Designing a minibinder for a Hymenobacter DUF1905 protein

A tryptophan in a surface loop is the landmark of this site on the DUF1905 domain-containing protein from Hymenobacter. Charged and polar side chains lie to one side of it, and a strand supplies a leucine nearby. All structures and binding outcomes here come from computer prediction, not from measurement.

Target sequence: MTTPSPTASEQTFDAQLELHRSDGGVFLTIPFNVDEVYGQRGTLHVRGTIDGFPFRLPLTPTPEGEHILTVHKQIRNTIDKTWGETVHVVLTPDTEESVLEIPAELTNALAQNDLLAKFEQLSYAQRKEYAQWITRAKKYEKRAERVAEAIERIKIGRRFR

Starting binder, 63 residues: NSWRKLMDKIISAIFEFIHPTLALLYLEALAKGDKEKQDLYREMNKATEKSQSKFEAEVEAAQ

Predicted structure:
Amino acid sequence: MTTPSPTASEQTFDAQLELHRSDGGVFLTIPFNVDEVYGQRGTLHVRGTIDGFPFRLPLTPTPEGEHILTVHKQIRNTIDKTWGETVHVVLTPDTEESVLEIPAELTNALAQNDLLAKFEQLSYAQRKEYAQWITRAKKYEKRAERVAEAIERIKIGRRFR
Amino acid sequence: NSWRKLMDKIISAIFEFIHPTLALLYLEALAKGDKEKQDLYREMNKATEKSQSKFEAEVEAAQ
């Protein structure tokens, strides 16, 4: 079991490919506590290599408190491995903001209200919740209402709920 | 032509049947500790996935 370096977020480990009973998918289990190592609950987007093959994929939480990484057919065909075999994994959190698109309506409203700095002080998870909440609204009027509500919550410093 | 499209559909259905069948056989072999069958079904799955990928590429190129 490898512990993280104090100066780097990169993790390296070997893992056995496993078979999902429910859908026949192939995955591996992350052999360390992702929430503790990376300080974030829930889905964590990562990038790295599996036997040298590059990927950008999410780590998905399980009910048992672990995280799994799905290993798609293209990767398996290239490295010539499938369930029951061991792969060498290198990964790190994918911290590029391009993974999360912030709606332009929110960015403009934050700028108009001098709240860009406050918004940037929010955690990635909080920013993601606001963006997704606004994006889920299909109609322009509903989106505008959610932007206005988000602005009010950010001004006061309340958590998204 | 319609015959080619029908055959492509049939071949796709065969792959969809084979994958869960091999997975179930592998899980049974795993539960029994039968390493020979585990290895067999693993190699069959790899061959099937490679064949499916080649088939899919041929279908796409023919569109």

The binder's first helix meets target Leu19 and Trp83, while its second runs along the target's polar stretch from Lys73 to Glu85. Every swap is made in the binder, and each variant is built on and compared with the incumbent, the best design so far.

1. Q: What is your verdict on p.Glu49Asp: a predicted help, a hindrance, or neither? A: A help, and it becomes the incumbent. On the second helix, Asp49 keeps glutamate's contact with target Lys73 and its salt bridge to Arg76, and adds a backbone hydrogen bond to Asn77. The shorter acid may let the helix sit closer.

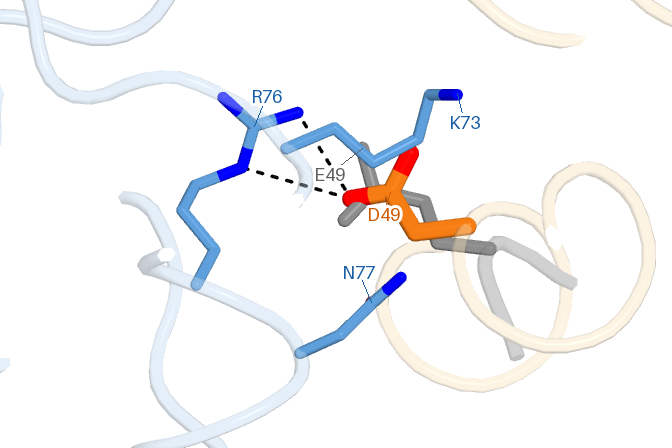
The p.Glu49Asp swap, old side chain gray and new orange, with target Lys73, Arg76 and Asn77 in blue. The close-ups each come from a single predicted structure, whose polar contacts are dashed; only those that persist from model to model count as bonds in the text.

2. Q: Is p.Leu22Tyr/p.Ala23Met predicted to be a stronger binder? A: No, a weaker one. On the first helix, Tyr22 only grazes target Trp83, as leucine did. Met23 keeps alanine's contact with target Leu19 and reaches Arg21, while binder Gln52 regains a hydrogen bond to target Lys73. The added bulk may fit poorly, but neither swap can be blamed alone.

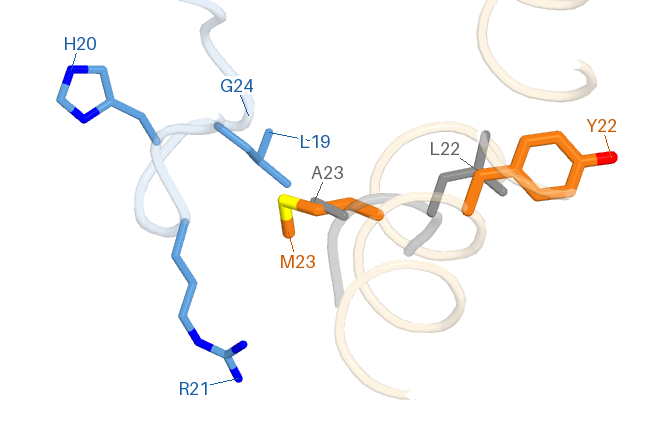
The p.Leu22Tyr/p.Ala23Met swaps with target Leu19, His20, Arg21 and Gly24.

3. Q: True or false: p.His19Ile strengthens predicted binding. A: True, and the swap is kept. Neither side chain makes lasting contact with the target from this first-helix position, though binder Gln52 recovers its hydrogen bond to target Lys73. The benefit is probably indirect, perhaps arising within the binder's own fold.

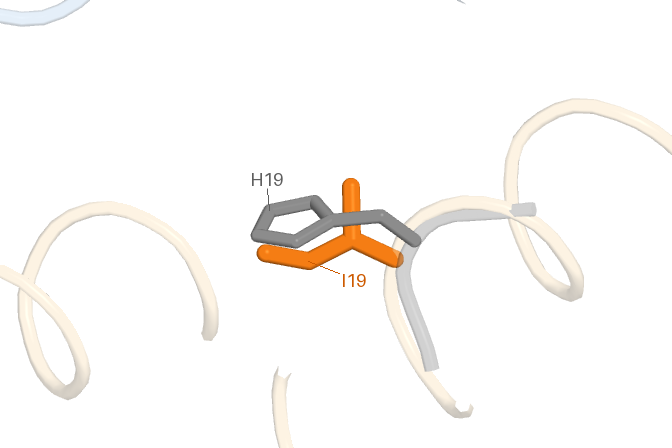
The p.His19Ile swap, old binder overlaid on the new pose, with no target residue close enough to draw.

4. Q: In the model, does p.Glu56Pro help binding, hinder it, or do neither? A: It hinders it greatly. The salt bridge from Glu56 to target Lys73 disappears, the pose shifts, and binder Lys50 loses contact with target Asn77. Proline lacks both the charge and a backbone amide hydrogen, so it probably disturbs the second helix too.

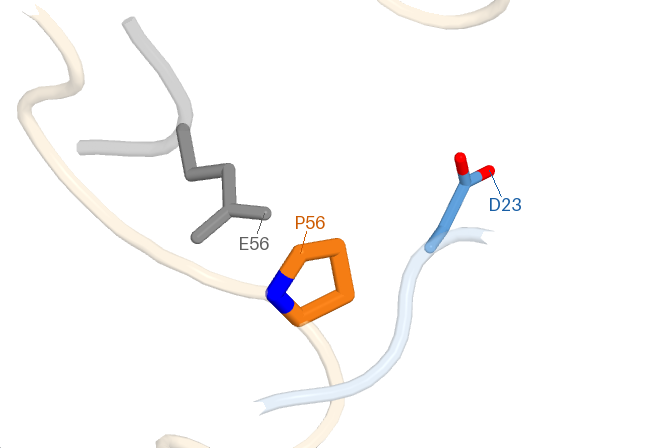
The p.Glu56Pro swap with target Asp23, old binder overlaid on the new pose.

5. Q: Is the p.Leu27Tyr variant expected to bind more strongly? A: No, more weakly. Like leucine, Tyr27 rests against target Leu19 and Arg21 from the first helix, and it adds a hydrogen bond to the Leu19 backbone. That bond does not rescue it; a rigid ring may suit this spot less well than a branched chain.

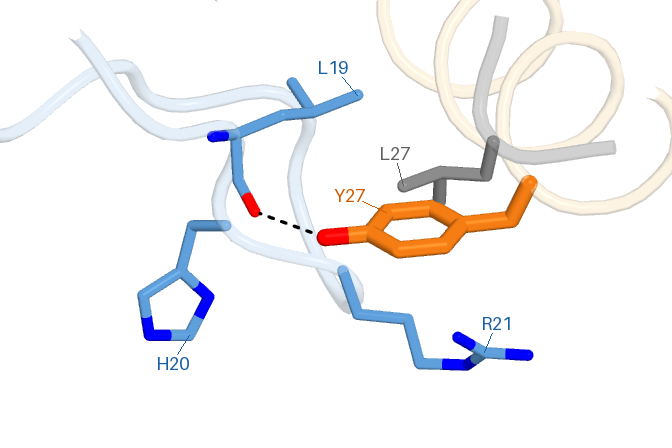
The p.Leu27Tyr swap with target Leu19, His20 and Arg21.

6. Q: True or false: p.Leu24Gln improves modelled binding. A: False; it is essentially unchanged, and the incumbent stays. Neither leucine nor glutamine engages the target consistently from this first-helix position, so a neutral polar side chain seems to cost little.

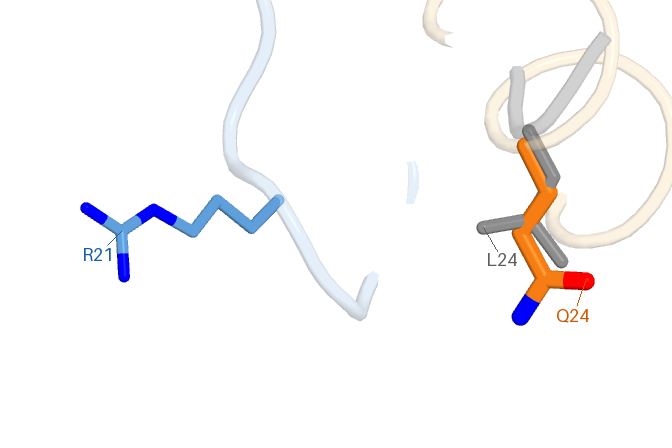
The p.Leu24Gln swap with target Arg21.

7. Q: How would you call the prediction for p.Lys46Met: help, hindrance, or neither? A: A large hindrance. From the second helix, Lys46 lies along target Asp80, Lys81 and Thr82, hydrogen-bonds to the Asp80 backbone and forms a salt bridge with Glu85. Methionine keeps only the contacts with Asp80 and Thr82, and binder Lys50 loses touch with target Asn77. The charged tip appears to matter, not just the length.

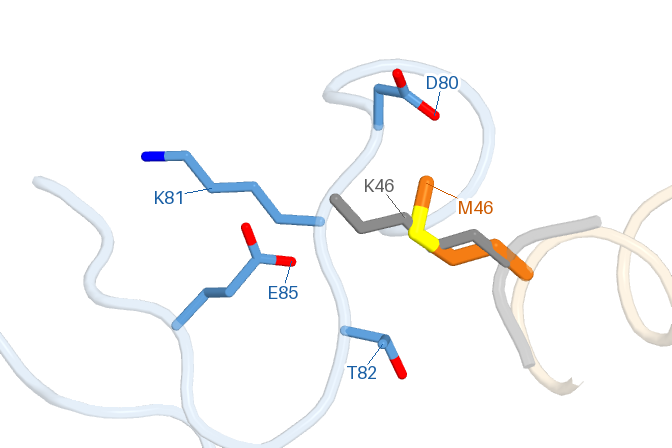
The p.Lys46Met swap with target Asp80, Lys81, Thr82 and Glu85.

8. Q: Does p.Leu27Phe make a stronger binder in the model? A: No, a weaker one. Phenylalanine touches target Leu19 and Arg21 just as leucine does. Binder Tyr26 gains contact with target Leu19, while binder Lys46 stops resting against target Asp80. Since tyrosine also loses here, the ring is a likelier problem than the hydroxyl.

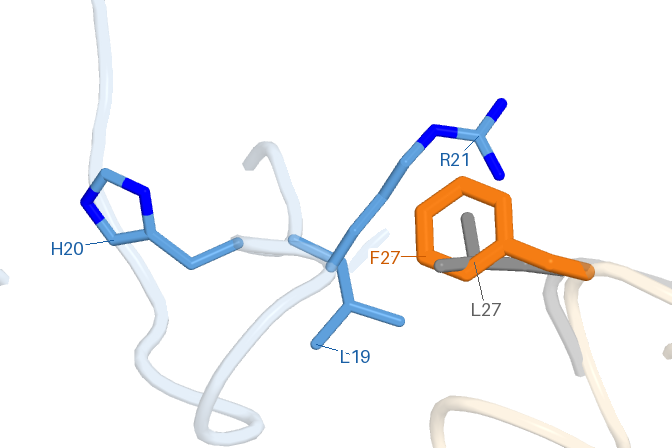
The p.Leu27Phe swap with target Leu19, His20 and Arg21, old binder overlaid on the new pose.

9. Q: True or false: p.Leu24Lys strengthens computed binding. A: False; it gets much weaker. Leu24 has no stable target contact to lose, yet with lysine the model cannot place the binder reliably. Because glutamine is tolerated, repulsion from nearby target Arg21 is a plausible but unconfirmed cause.

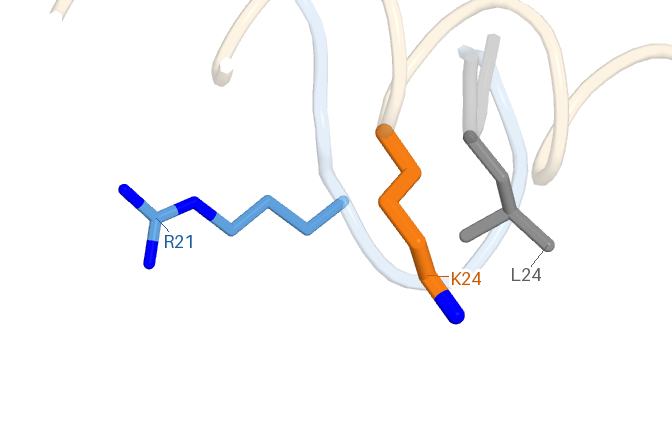
The p.Leu24Lys swap with target Arg21.

10. Q: Your verdict on p.Ala23Leu for predicted binding: help, hindrance, or neither? A: A large hindrance. Both side chains touch target Leu19, but binder Glu43 now sits near target Glu85, pairing like charges. Together with the Met23 variant, this suggests that position 23 has little room for more than a methyl group.

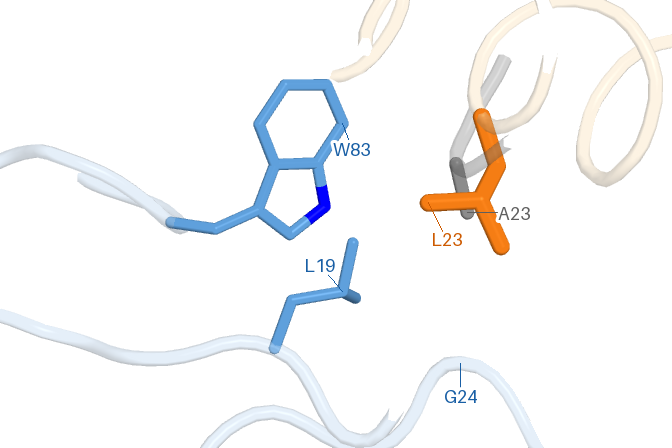
The p.Ala23Leu swap with target Leu19, Gly24 and Trp83.

11. Q: Is p.Asn45Lys/p.Lys50Arg a stronger binder, as predicted? A: Yes, stronger, and both second-helix swaps are carried forward. Lys45 trades asparagine's hydrogen bond to target Thr82 for a side-by-side contact and still touches Trp83, although its charge approaches Arg76. Arg50 preserves the salt bridge to target Asp80 and hydrogen-bonds to the backbone of Asn77, which lysine merely lay against. Binder Leu22 also settles against target Trp83. Neither swap can be credited separately.

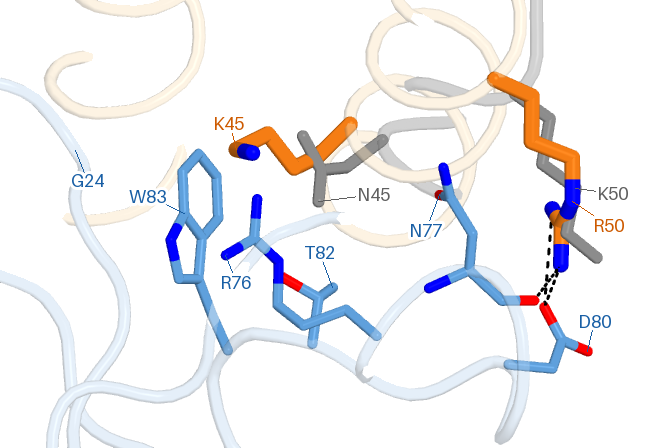
The p.Asn45Lys/p.Lys50Arg swaps with target Arg76, Asn77, Asp80, Thr82 and Trp83.

12. Q: True or false: p.Tyr26Gln/p.Arg42Asn strengthens predicted binding. A: False; it becomes far weaker, with no trustworthy placement of the binder. In the incumbent, Tyr26 leans on target Trp83, while Arg42 hydrogen-bonds to that tryptophan's backbone and touches Thr82 and Glu85. The smaller amides probably loosen both helices' hold on this loop, though their shares are unknown.

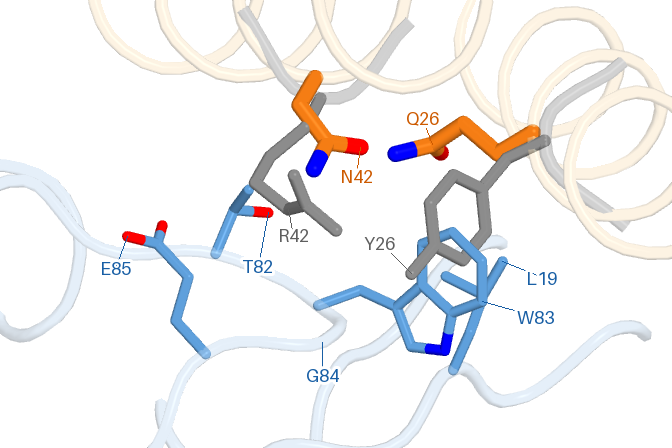
The p.Tyr26Gln/p.Arg42Asn swaps with target Leu19, Thr82, Trp83 and Glu85.

13. Q: Would you expect p.Arg42Leu to help modelled binding, hinder it, or do neither? A: It hinders it. Leucine still touches target Thr82 and Glu85 but cannot hydrogen-bond to the Trp83 backbone. New contacts from binder Ile19, Pro20 and Tyr26 to target Gly24, Asp23 and Leu19, respectively, do not compensate, suggesting that arginine's polar tip matters.

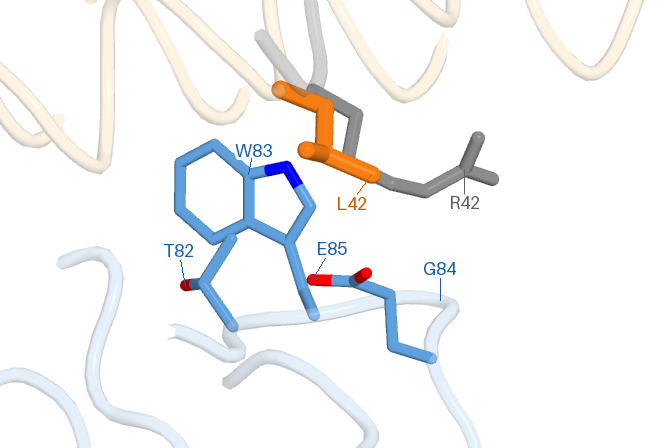
The p.Arg42Leu swap with target Thr82, Trp83, Gly84 and Glu85.

14. Q: Is the p.Trp3Gly variant predicted to bind more strongly? A: No, about as well, and it is not kept. Position 3, at the start of the first helix, lies away from the target with either residue. Target Leu19 loses contact with binder Ala23 and gains it with binder Tyr26, apparently an even trade.

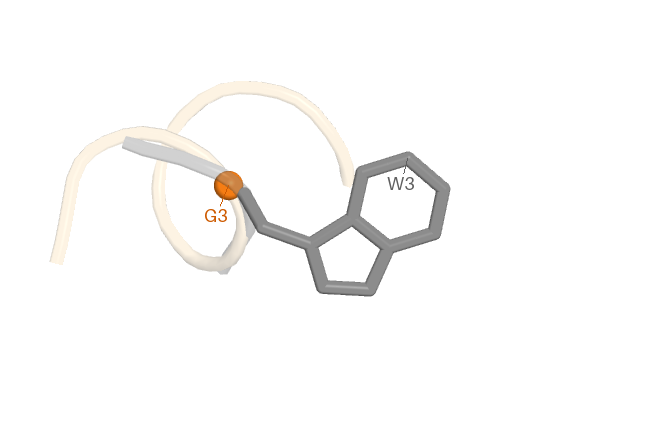
The p.Trp3Gly swap, with no target residue close enough to draw.

15. Q: True or false: p.Arg50Leu improves binding in the model. A: False; it weakens sharply, and the binder's position becomes uncertain. Leucine can supply neither arginine's salt bridge to target Asp80 nor its hydrogen bond to the Asn77 backbone. Lysine and arginine both bridge to Asp80, so positive charge seems important here.

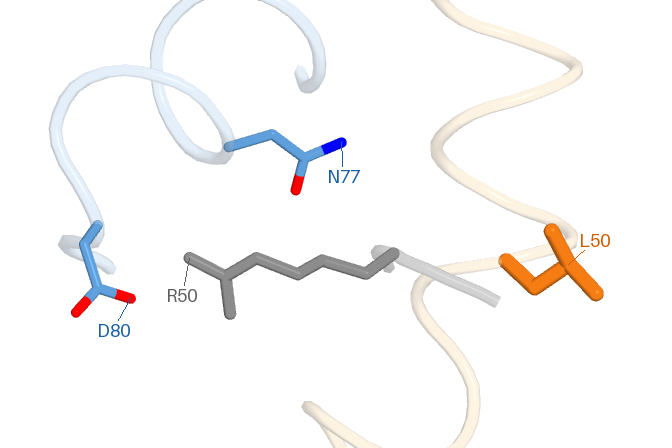
The p.Arg50Leu swap with target Asn77 and Asp80, variant overlaid on the earlier design's pose.

16. Q: For predicted binding, is p.Pro20Tyr a help, a hindrance, or neither? A: Neither, really, so the incumbent stands. Pro20, in the first helix, has no consistent target partner, and tyrosine only brushes target Ser22. Binder Arg50 also comes to rest against target Asn77, with no clear benefit.

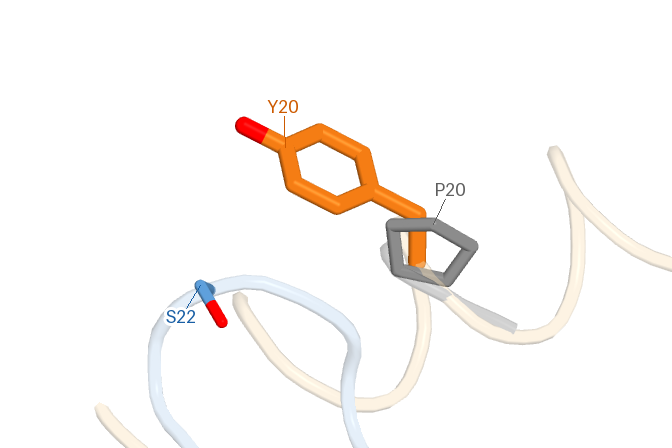
The p.Pro20Tyr swap with target Ser22.

17. Q: Built on the present incumbent, is p.Leu27Phe a stronger predicted binder? A: No, it is weaker here too. The ring retains leucine's contacts with target Leu19 and Arg21, and binder Arg42 gains one with target Trp83. The contacts do not explain the loss, but it repeats the pattern for aromatic residues at this position.

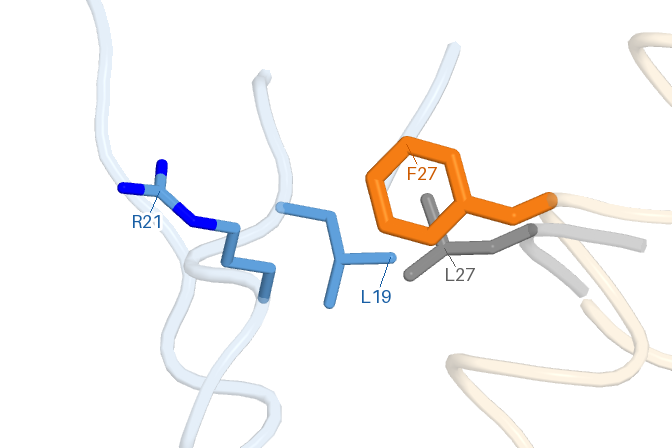
The p.Leu27Phe swap with target Leu19 and Arg21.

18. Q: True or false: p.Glu56Thr/p.Glu60His strengthens computed binding. A: False; it gets weaker. Thr56 gives up the salt bridge to target Lys73, and binder Gln52 loses its hydrogen bond to the same lysine. Farther along the second helix, His60 just skims target Lys155, where glutamate had no lasting partner. Losing hold of Lys73 is a likely cause, though the swaps are not separated.

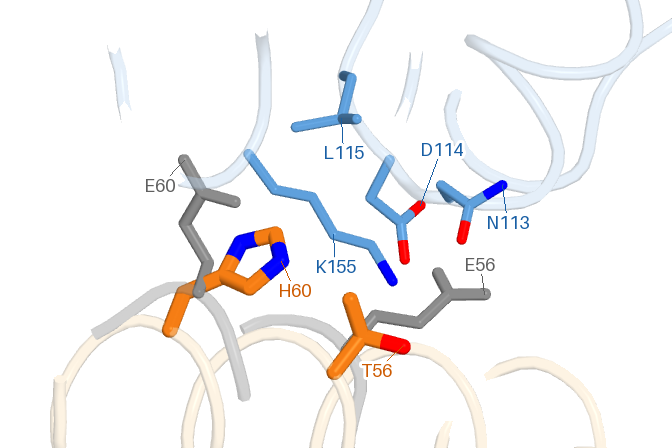
The p.Glu56Thr/p.Glu60His swaps with target Asn113, Asp114, Leu115 and Lys155, old binder overlaid on the new pose.

The best design comes from variant 11 and carries p.His19Ile/p.Asn45Lys/p.Glu49Asp/p.Lys50Arg. It is predicted to bind far better than the starting design, with a confidently modelled interface.

Final binder: NSWRKLMDKIISAIFEFIIPTLALLYLEALAKGDKEKQDLYREMKKATDRSQSKFEAEVEAAQ

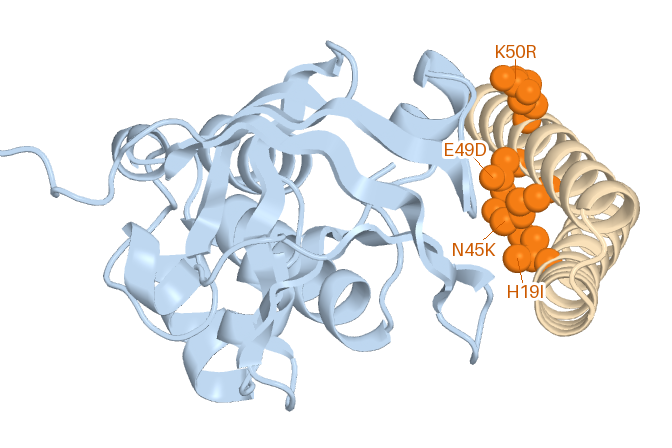
The final complex, target pale blue and binder pale orange, with side chains that differ from the start as orange spheres.

Along the binder's second helix, the predictions favor complementary charges and hydrogen bonds. Binder Arg42, Lys46 and Arg50 supply long, positive side chains for the target stretch from Asn77 to Glu85, including its backbone. Binder Asp49 and Glu56 supply acids for target Arg76 and Lys73, with the shorter acid preferred at 49. Binder Gln52 and Ser53 add hydrogen bonds to target Lys73 and Asn77, while binder Lys45, supported only alongside Arg50, lies against target Thr82 and Trp83.

On the first helix, they favor a close nonpolar fit. Binder Leu22, a small Ala23, Tyr26 and a nonaromatic Leu27 together cover target Trp83 and Leu19. Isoleucine is preferred to histidine at binder position 19, while positions 3 and 20 tolerate the swaps tried.

They disfavor nonpolar replacements at binder positions 42, 46 and 50, extra bulk at 23, rings at 27, lysine at 24 and proline at 56. An added contact alone is no guarantee of better predicted binding.